# Designing a minibinder against a surface antigen from Desulfacinum hydrothermale

The target, a *Desulfacinum hydrothermale* surface antigen (possibly one domain of it): MAHVTVEPQFKYVTKGKDGNSNESRPRISLELDDKAGPFKIAVRNRFEYRMKEHKDAYWRYRARAKVKFPKVARVTPFLYEEVFYEFGDKDELDGNEAGVGAGIRLGNRLALDVDLRCRHSKHGGRWGTGDIHLLTVLKYDF

The starting binder: MRLEIYLQSLIIFSDDEPPDEEAIDRALDAADDQGDDPDDYVIDVDRDGPGTATVAVVYAERR

The two are predicted to dock like this:
């Protein structure tokens, strides 16, 4: 059965060692998720207003599609793609990310997500060839 | 309550031009995509060498 989630948020990002460099990011997300046979599919639409210190604020739209595969033992593989569109200073496609990863149960309260992704970003009117990110998230439930 | 420690152990940037702030921004976008939605923050991002960075994000999610 399809589910719709609407989530307004305010994100505050502290950059640098002093914690005084910042970005405020009010945003709203709309996520649609459903099952397709043994797979779980989610599509998330997110609108963000980015207020960076010492820079003009701008709007950004992000759209992500994510597919989780059926669990095999303790491992849940996934893949996804996200695109970024910027309004304001530039009215253009700003980047994309595509990746594969897995969630791994390590214990009752402990899980590890590992993710390998490629990010293409546009800067100075030019597209990069692709950043490579290896991401790891350790999760503990109290 | 959930504690998430997001650690991005390697980022290889496609260009040599990004200032530290832009490199951090790309890393934070990647972390933000994968994490739950906390109102919490990035603790630190270090450049470990030319074209690479490590990102640490710690946040608590209320359930």
């Amino acid at each position: 059965m399809a589910h719709v989630t609407v989530e307004p948020q305010f994100k505050y990002v502290t950059k640098g060692k002093d914690g005084n460099s910042n970005e405020s990011r009010p945003r709203i997300s709309l996520e649609l998720d459903d099952k397709a046979g043994p797979f779980k599919i989610a599509v998330r639409n997110r609108f963000e207003y980015r207020m960076k210190e010492h820079k003009d604020a701008y709007w950004r739209y992000r759209a992500r599609a994510k597919v989780k595969f059926p669990k095999v033992a303790r491992v849940t593989p996934f893949l996804y793609e996200e695109v970024f569109y910027e309004f304001g200073d530039k009215d253009e496609l700003d980047g994309n990310e595509a990746g594969v990863g897995a969630g791994i149960r390590l214990g009752n309260r402990l899980a590890l997500d590992v993710d390998l992704r490629c990010r293409h970003s546009k800067h100075g009117g030019r597209w990069g060839t692709g950043d490579i990110h290896l991401l790891t998230v350790l999760k503990y439930d109290f | 309550m959930r504690l998430e420690i997001y650690l991005q152990s390697l980022i290889i940037f496609s260009d040599d031009e990004p200032p530290d702030e832009e490199a951090i921004d790309r890393a934070l976008d990647a972390a933000d995509d994968q994490g739950d939605d906390p109102d919490d923050y990035v603790i630190d991002v270090d450049r470990d060498g030319p074209g690479t960075a490590t990102v640490a994000v710690v946040y608590a999610e209320r359930r």

All structures and binding outcomes here were predicted by computer, and none has been measured.

## Trial 1: I11→V/D44→E

The binder's I11, in its first strand, rested against target H133, while D44, in its second, had no lasting target contact. The substitutions were expected to make little difference, so the parent sequence stayed. The smaller valine still reached H133, and E44 remained unengaged.

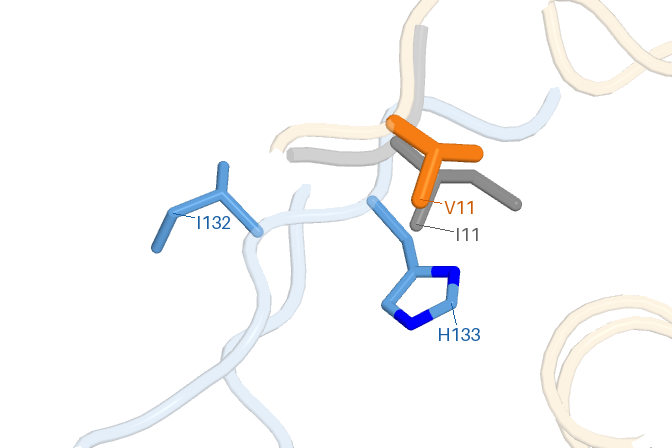
I11→V beside target I132 and H133, with the old side chain gray, the new one orange and target residues blue. Dashes in these pictures mark polar contacts in a single prediction; the text counts only contacts that most of the models share.

## Trial 2: E4→T/R26→K

First-strand E4 lay against target K139. R26, in the binder's helix, hydrogen-bonded to target H123 and formed a salt bridge with D131.

This pair was expected to help greatly and became the parent sequence. T4 hydrogen-bonded to target D141, while K26 kept the D131 bridge and touched H133. The strand's pairing also slid by two residues: binder L3 now paired with target F142 instead of Y140, and I5 with Y140 instead of L138. Threonine favors strands and avoids placing a negative charge by D141, which may have encouraged the new register, though neither substitution was tested alone.

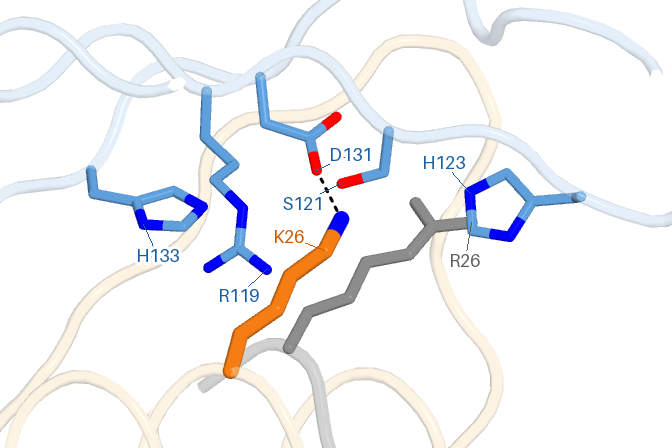
R26→K among target R119, S121, H123, D131 and H133.

## Trial 3: I5→V/S9→I/P18→V/V42→D

In the binder's first strand, I5 paired with target Y140 and touched F142, and S9 paired with T136. Loop residue P18 had no regular partner, and second-strand V42 leaned on target V13.

The combination was expected to help and was carried forward. V5 and I9 kept their predecessors' contacts, V18 reached target H123, and D42 formed a salt bridge with K15. Binder D16 also gained hydrogen bonds to target T129, although K26 lost its bridge. The added loop contacts or isoleucine's preference for strands could account for the gain.

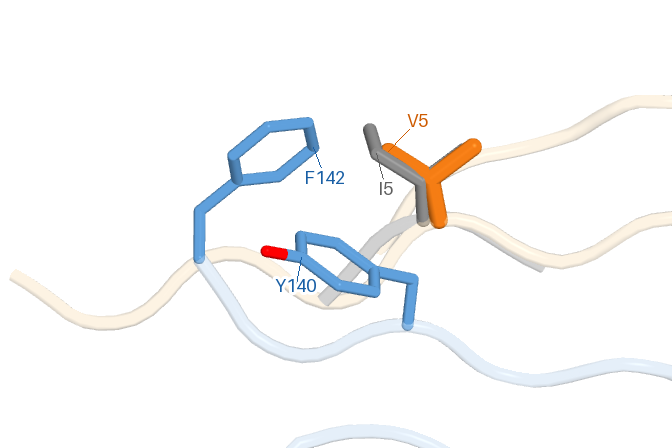
I5→V next to target Y140 and F142.

## Trial 4: P38→A/I43→V

The binder's loop residue P38 made no consistent target contact, and second-strand I43 only grazed target K15. These substitutions were expected to help too, and both entered the parent sequence.

A38 merely brushed target F10, but V43 settled against V13 and formed backbone hydrogen bonding with T14. Binder D39 and Y41 also paired with target Y12, so the binder now joined target strands along a second edge. Removing proline's rigidity or trimming the isoleucine may have allowed this.

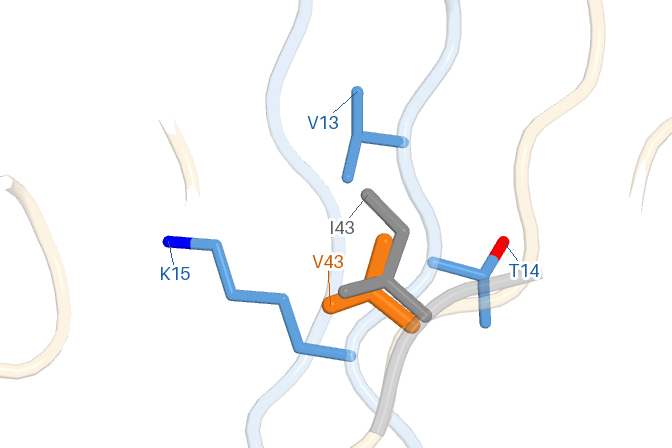
I43→V alongside target V13, T14 and K15.

## Trial 5: F13→T/K26→Y/Q34→H/A53→V

First-strand F13 paired with target I132 and lay against its side chain. In the helix, K26 touched target R119 and H133, and Q34 touched V137 and hydrogen-bonded to K139. Third-strand A53 had no stable partner.

No real change in binding was expected, and the parent stood. T13 kept the backbone pairing, Y26 added a hydrogen bond to target S121, H34 traded K139 for D113, and V53 stayed uninvolved. Gains and losses may have cancelled.

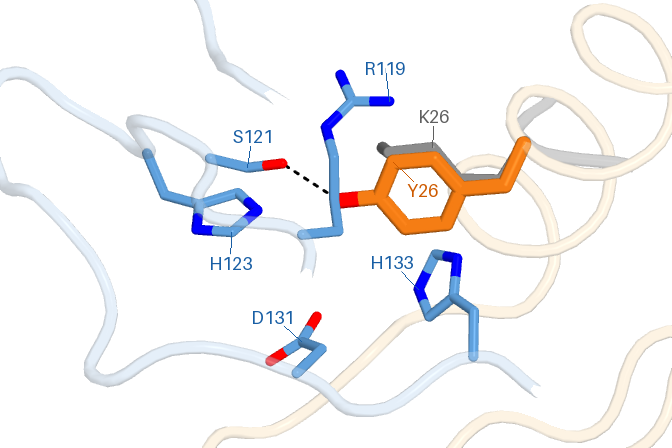
K26→Y with target R119, S121, H123, D131 and H133.

## Trial 6: I9→T/F13→E/D16→E/K26→Y

Binder I9 and F13 paired with target T136 and I132. D16, in a loop, touched target H123 and G128 and hydrogen-bonded to T129, while K26 lay against R119 and H133.

The set was expected to neither help nor hurt, and was left behind. T9 and E13 preserved the pairing, which relies on backbone atoms. E16 found a salt bridge with target R126 but gave up H123 and G128, and Y26 again reached S121 with no net benefit.

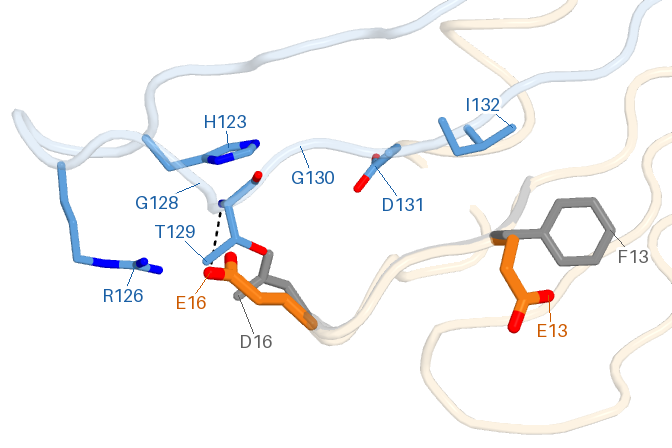
D16→E and F13→E near target H123, R126, G128 to D131, and I132.

## Trial 7: Y6→E/L7→W/F13→P/D29→K

In the binder's first strand, Y6 covered target V137 and K139, while L7 and F13 paired with L138 and I132. D29, on the helix, formed salt bridges with target R25 and R60.

The variant was expected to hurt severely and was discarded. It could not be placed reliably on the target, so causes can only be inferred. Proline lacks the backbone NH used in strand pairing, lysine would face repulsion from the arginines, and glutamate offers V137 little nonpolar surface.

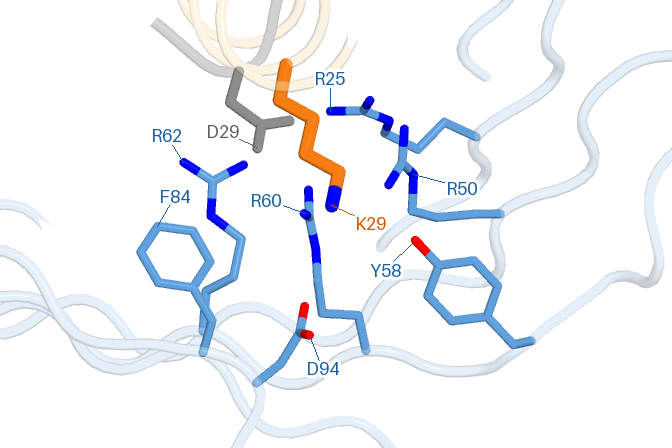
D29→K, overlaid on the parent's pose, with target R25, R50, R60 and R62 among its neighbors.

## Trial 8: F13→T/D39→N

Binder F13 paired with and leaned on target I132, and loop residue D39 paired with Y12. Binding was expected to stay about level, leaving the parent in place. Both backbone pairings survived, suggesting that neither the aromatic ring at 13 nor the charge at 39 was essential.

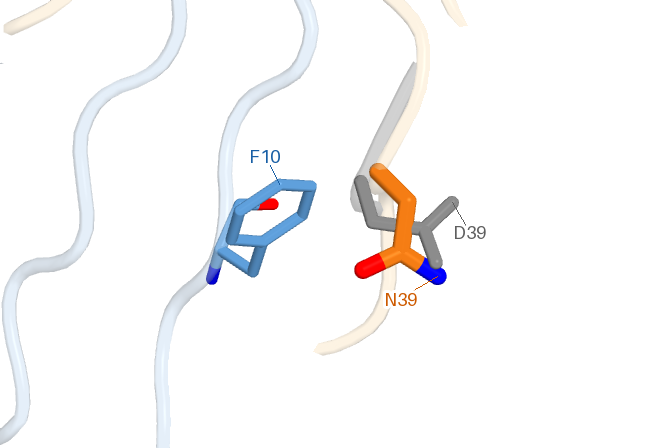
D39→N near target F10.

## Trial 9: Y6→Q/L10→Y/V18→N/E22→T

The binder's Y6 sat against target V137 and K139, and L10, on the same strand, against H133 and L135. Loop residue V18 and helix residue E22 both contacted target H123.

These changes were expected to hurt badly and were dropped. No trustworthy arrangement of the complex emerged. Losing the ring at 6, crowding position 10 or disturbing the H123 contacts could each have contributed.

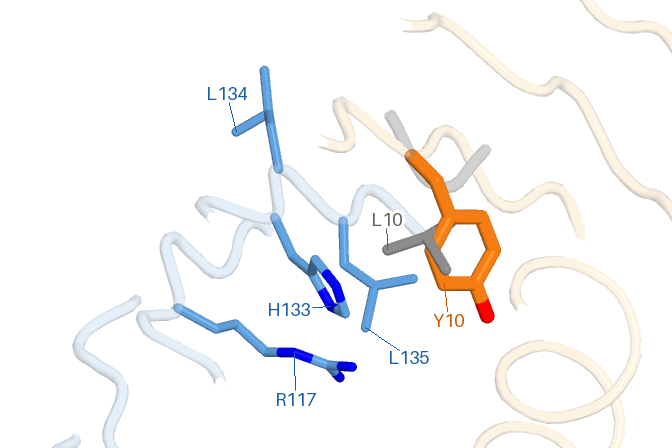
L10→Y, superimposed on the parent's pose, beside target R117, H133, L134 and L135.

## Trial 10: Y6→F/F13→E/D36→P/V43→I

Binder Y6 touched target V137 and K139, and F13 paired with I132. Loop residue D36 sat near the like-charged target E7, while V43 touched V13 and paired with T14.

The substitutions were expected to hurt, so the parent was retained. The binder shifted, with M1 replacing L3 opposite target F142, as in the starting register. F6 moved onto target L135 and V137, and E13, P36 and I43 made only glancing contacts. E13 had been tolerated in trial 6, which casts more suspicion on the other substitutions, including the reversal at 43.

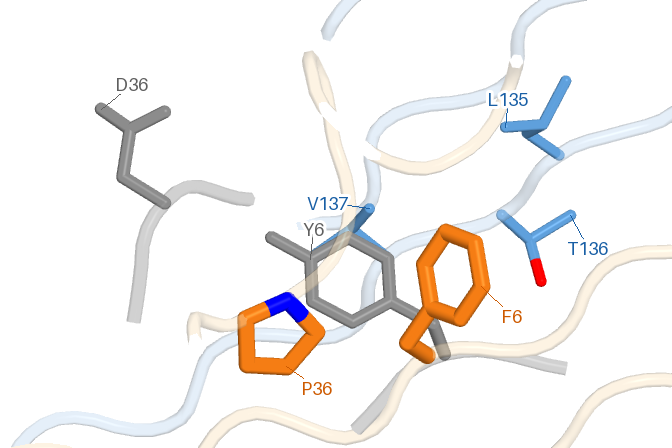
Y6→F and D36→P, with the old binder overlaid on the new pose and target L135, T136 and V137 drawn.

## Trial 11: F13→V/D15→E

Binder F13 paired with and rested on target I132, and loop residue D15 skimmed T129. The expected effect was negligible, and neither was adopted. V13 of the binder maintained the pairing, as a strand-favoring residue plausibly would, and E15 remained peripheral.

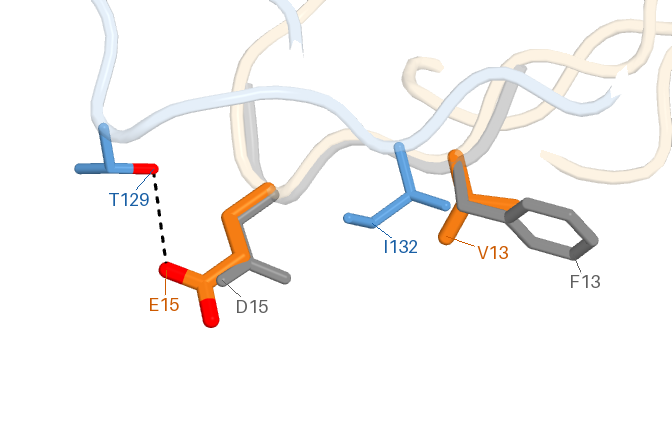
F13→V and D15→E by target T129 and I132.

## Trial 12: D33→Y/G35→H

The binder's helix residue D33 formed salt bridges with target R44, R46 and R62. G35, in the following loop, lightly touched target Q9 and R27.

This pair was expected to hurt and went no further. Y33 only brushed target R27, H35 found no lasting partner, and binder D32 lost its bridges to K11 and R25. Removing a negative charge from this arginine-rich patch was a likely cause, though losing glycine's flexibility may also have mattered.

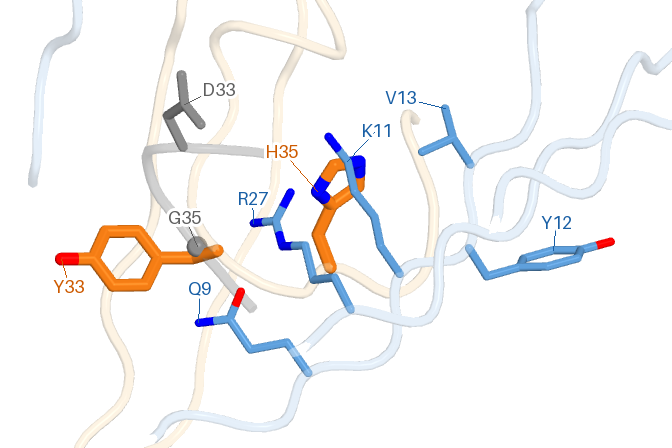
D33→Y and G35→H, with the old binder overlaid on the new pose, near target Q9, K11, Y12, V13 and R27.

## Trial 13: L3→M/D39→M

Binder L3 paired with target F142 and nestled against its ring, while D39 paired with Y12. The methionines were expected to leave binding much as it was, and the parent carried on. Both reproduced the old contacts, probably because M3 was similarly hydrophobic and position 39 worked through its backbone.

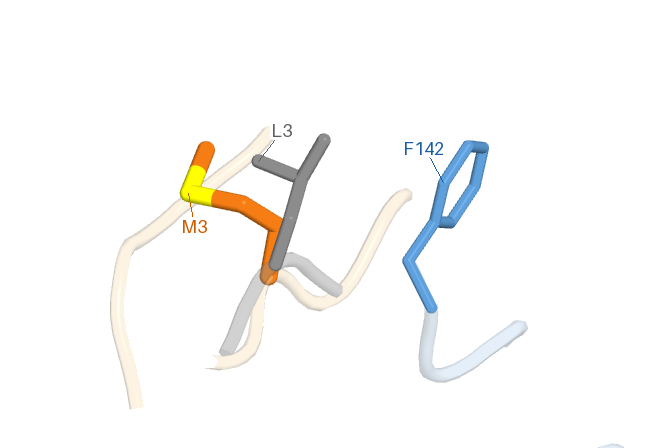
L3→M against target F142.

## Trial 14: E22→W/D36→E

The binder's E22 hydrogen-bonded to target H123, and D36 lay near E7. No appreciable help or harm was expected from the swap, which was not kept.

W22 spread across target R119, H123 and H133, and the longer E36 formed salt bridges with R44 and R46. However, binder D33 lost R46 and V18 lost H123, so the new side chains may largely have taken over partners already in use.

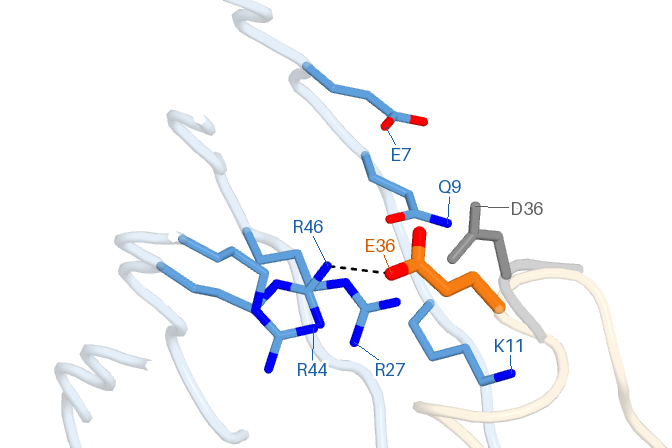
D36→E among target E7, Q9, K11, R27, R44 and R46.

## Trial 15: E22→H/A38→Q

Binder E22 was hydrogen-bonded to target H123, and A38 just reached F10. Together the substitutions were expected to hurt, and the parent remained.

H22 had no consistent contact, and Q38 only skimmed target Q9 and F10. Binder D16 also lost contacts with target H123, G128 and the T129 backbone. A looser hold on this region may explain the decline, as histidine supplied neither glutamate's hydrogen bond nor tryptophan's broad contact.

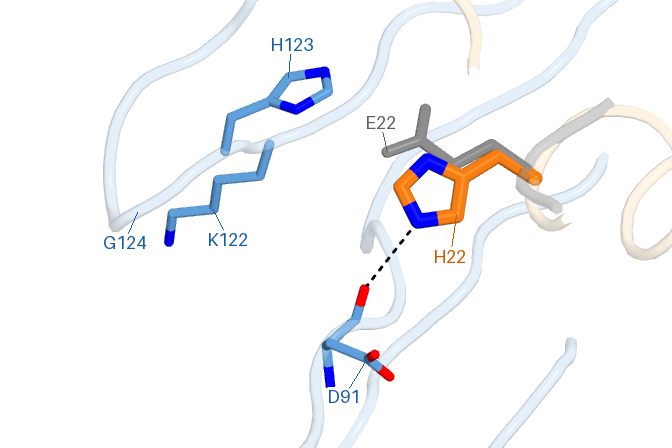
E22→H near target D91, K122, H123 and G124.

## Trial 16: Q8→V/I12→L/E22→H/D39→Y

In the binder's first strand, Q8 touched target L135 and V137, and I12 touched H133. E22 hydrogen-bonded to target H123, and D39 paired with Y12.

This set was expected to hurt and was set aside. L12 kept H133, and Y39 added contact with target F10, but the shorter V8 lost L135 and H22 only grazed D131. Binder L3 and Y6 also lost side-chain contact with target F142 and V137. Thinner strand packing and the recurring H22 were both plausible causes.

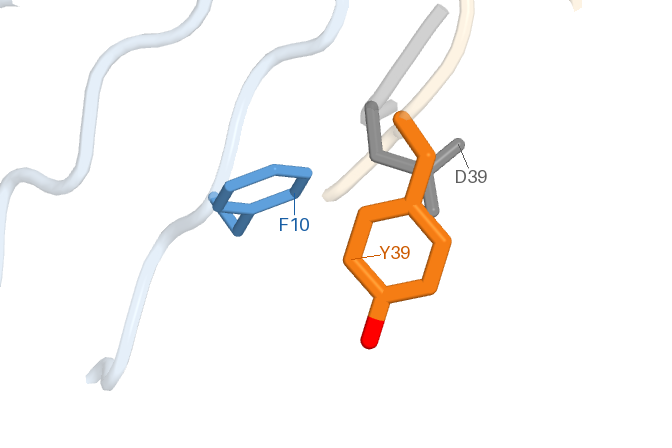
D39→Y beside target F10.

## Trial 17: L10→R/D32→W

Binder L10 lay against target H133 and L135, and helix residue D32 formed salt bridges with K11, R25 and R27. The pair was expected to hurt substantially and was rejected.

R10 still touched L135 and hydrogen-bonded to H133, but brought its positive charge near target R117. W32 contacted target K11, V13, E23 and R25 without forming salt bridges. Both changes made the binder less negative against a positive surface, which likely outweighed the added packing.

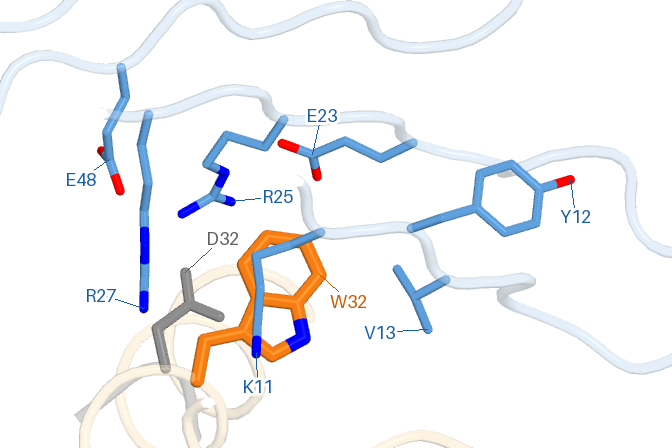
D32→W among target K11, Y12, V13, E23, R25, R27 and E48.

## What this target wants from a binder

The best design came from trial 4 and carried E4→T/I5→V/S9→I/P18→V/R26→K/P38→A/V42→D/I43→V. It was expected to bind far better than the starting binder, with a confidently predicted interface.

Its sequence: MRLTVYLQILIIFSDDEVPDEEAIDKALDAADDQGDDADDYDVDVDRDGPGTATVAVVYAERR

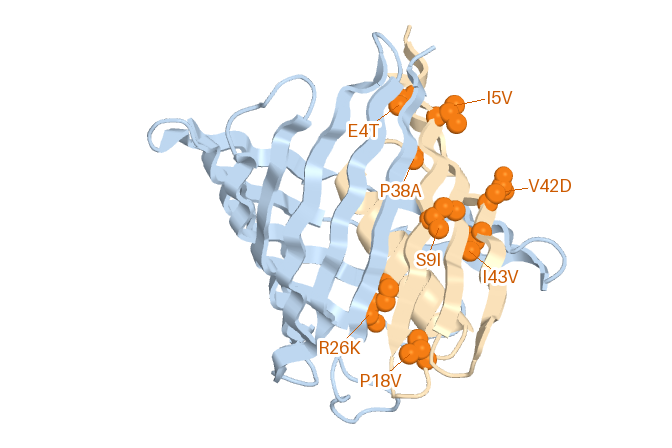
The final complex, with the target pale blue, the binder pale orange and side chains that differ from the start as orange spheres.

The predictions favor backbone pairing along two edges. The binder's odd-numbered positions from 3 to 13 followed target F142 back to I132, with T4 beside D141, while binder 39, 41 and 43 paired with target Y12 and T14. Strand-friendly side chains suited these stretches, and positions 13 and 39 accepted several replacements.

They also favor keeping the binder's aromatic Y6 over target V137 and K139, and aliphatic L10 over H133 and L135. Every variant that altered either fared worse, although always alongside other substitutions. On the helix, acidic D25, D29, D32 and D33 matched the target's lysines and arginines, and position 22 did best when it engaged H123, as glutamate or tryptophan.

The predictions argue against removing those helix charges, adding positive charge near the target's arginines, putting proline in a pairing strand or using histidine at 22. Extra side-chain contacts often brought no expected gain when existing ones were lost in exchange.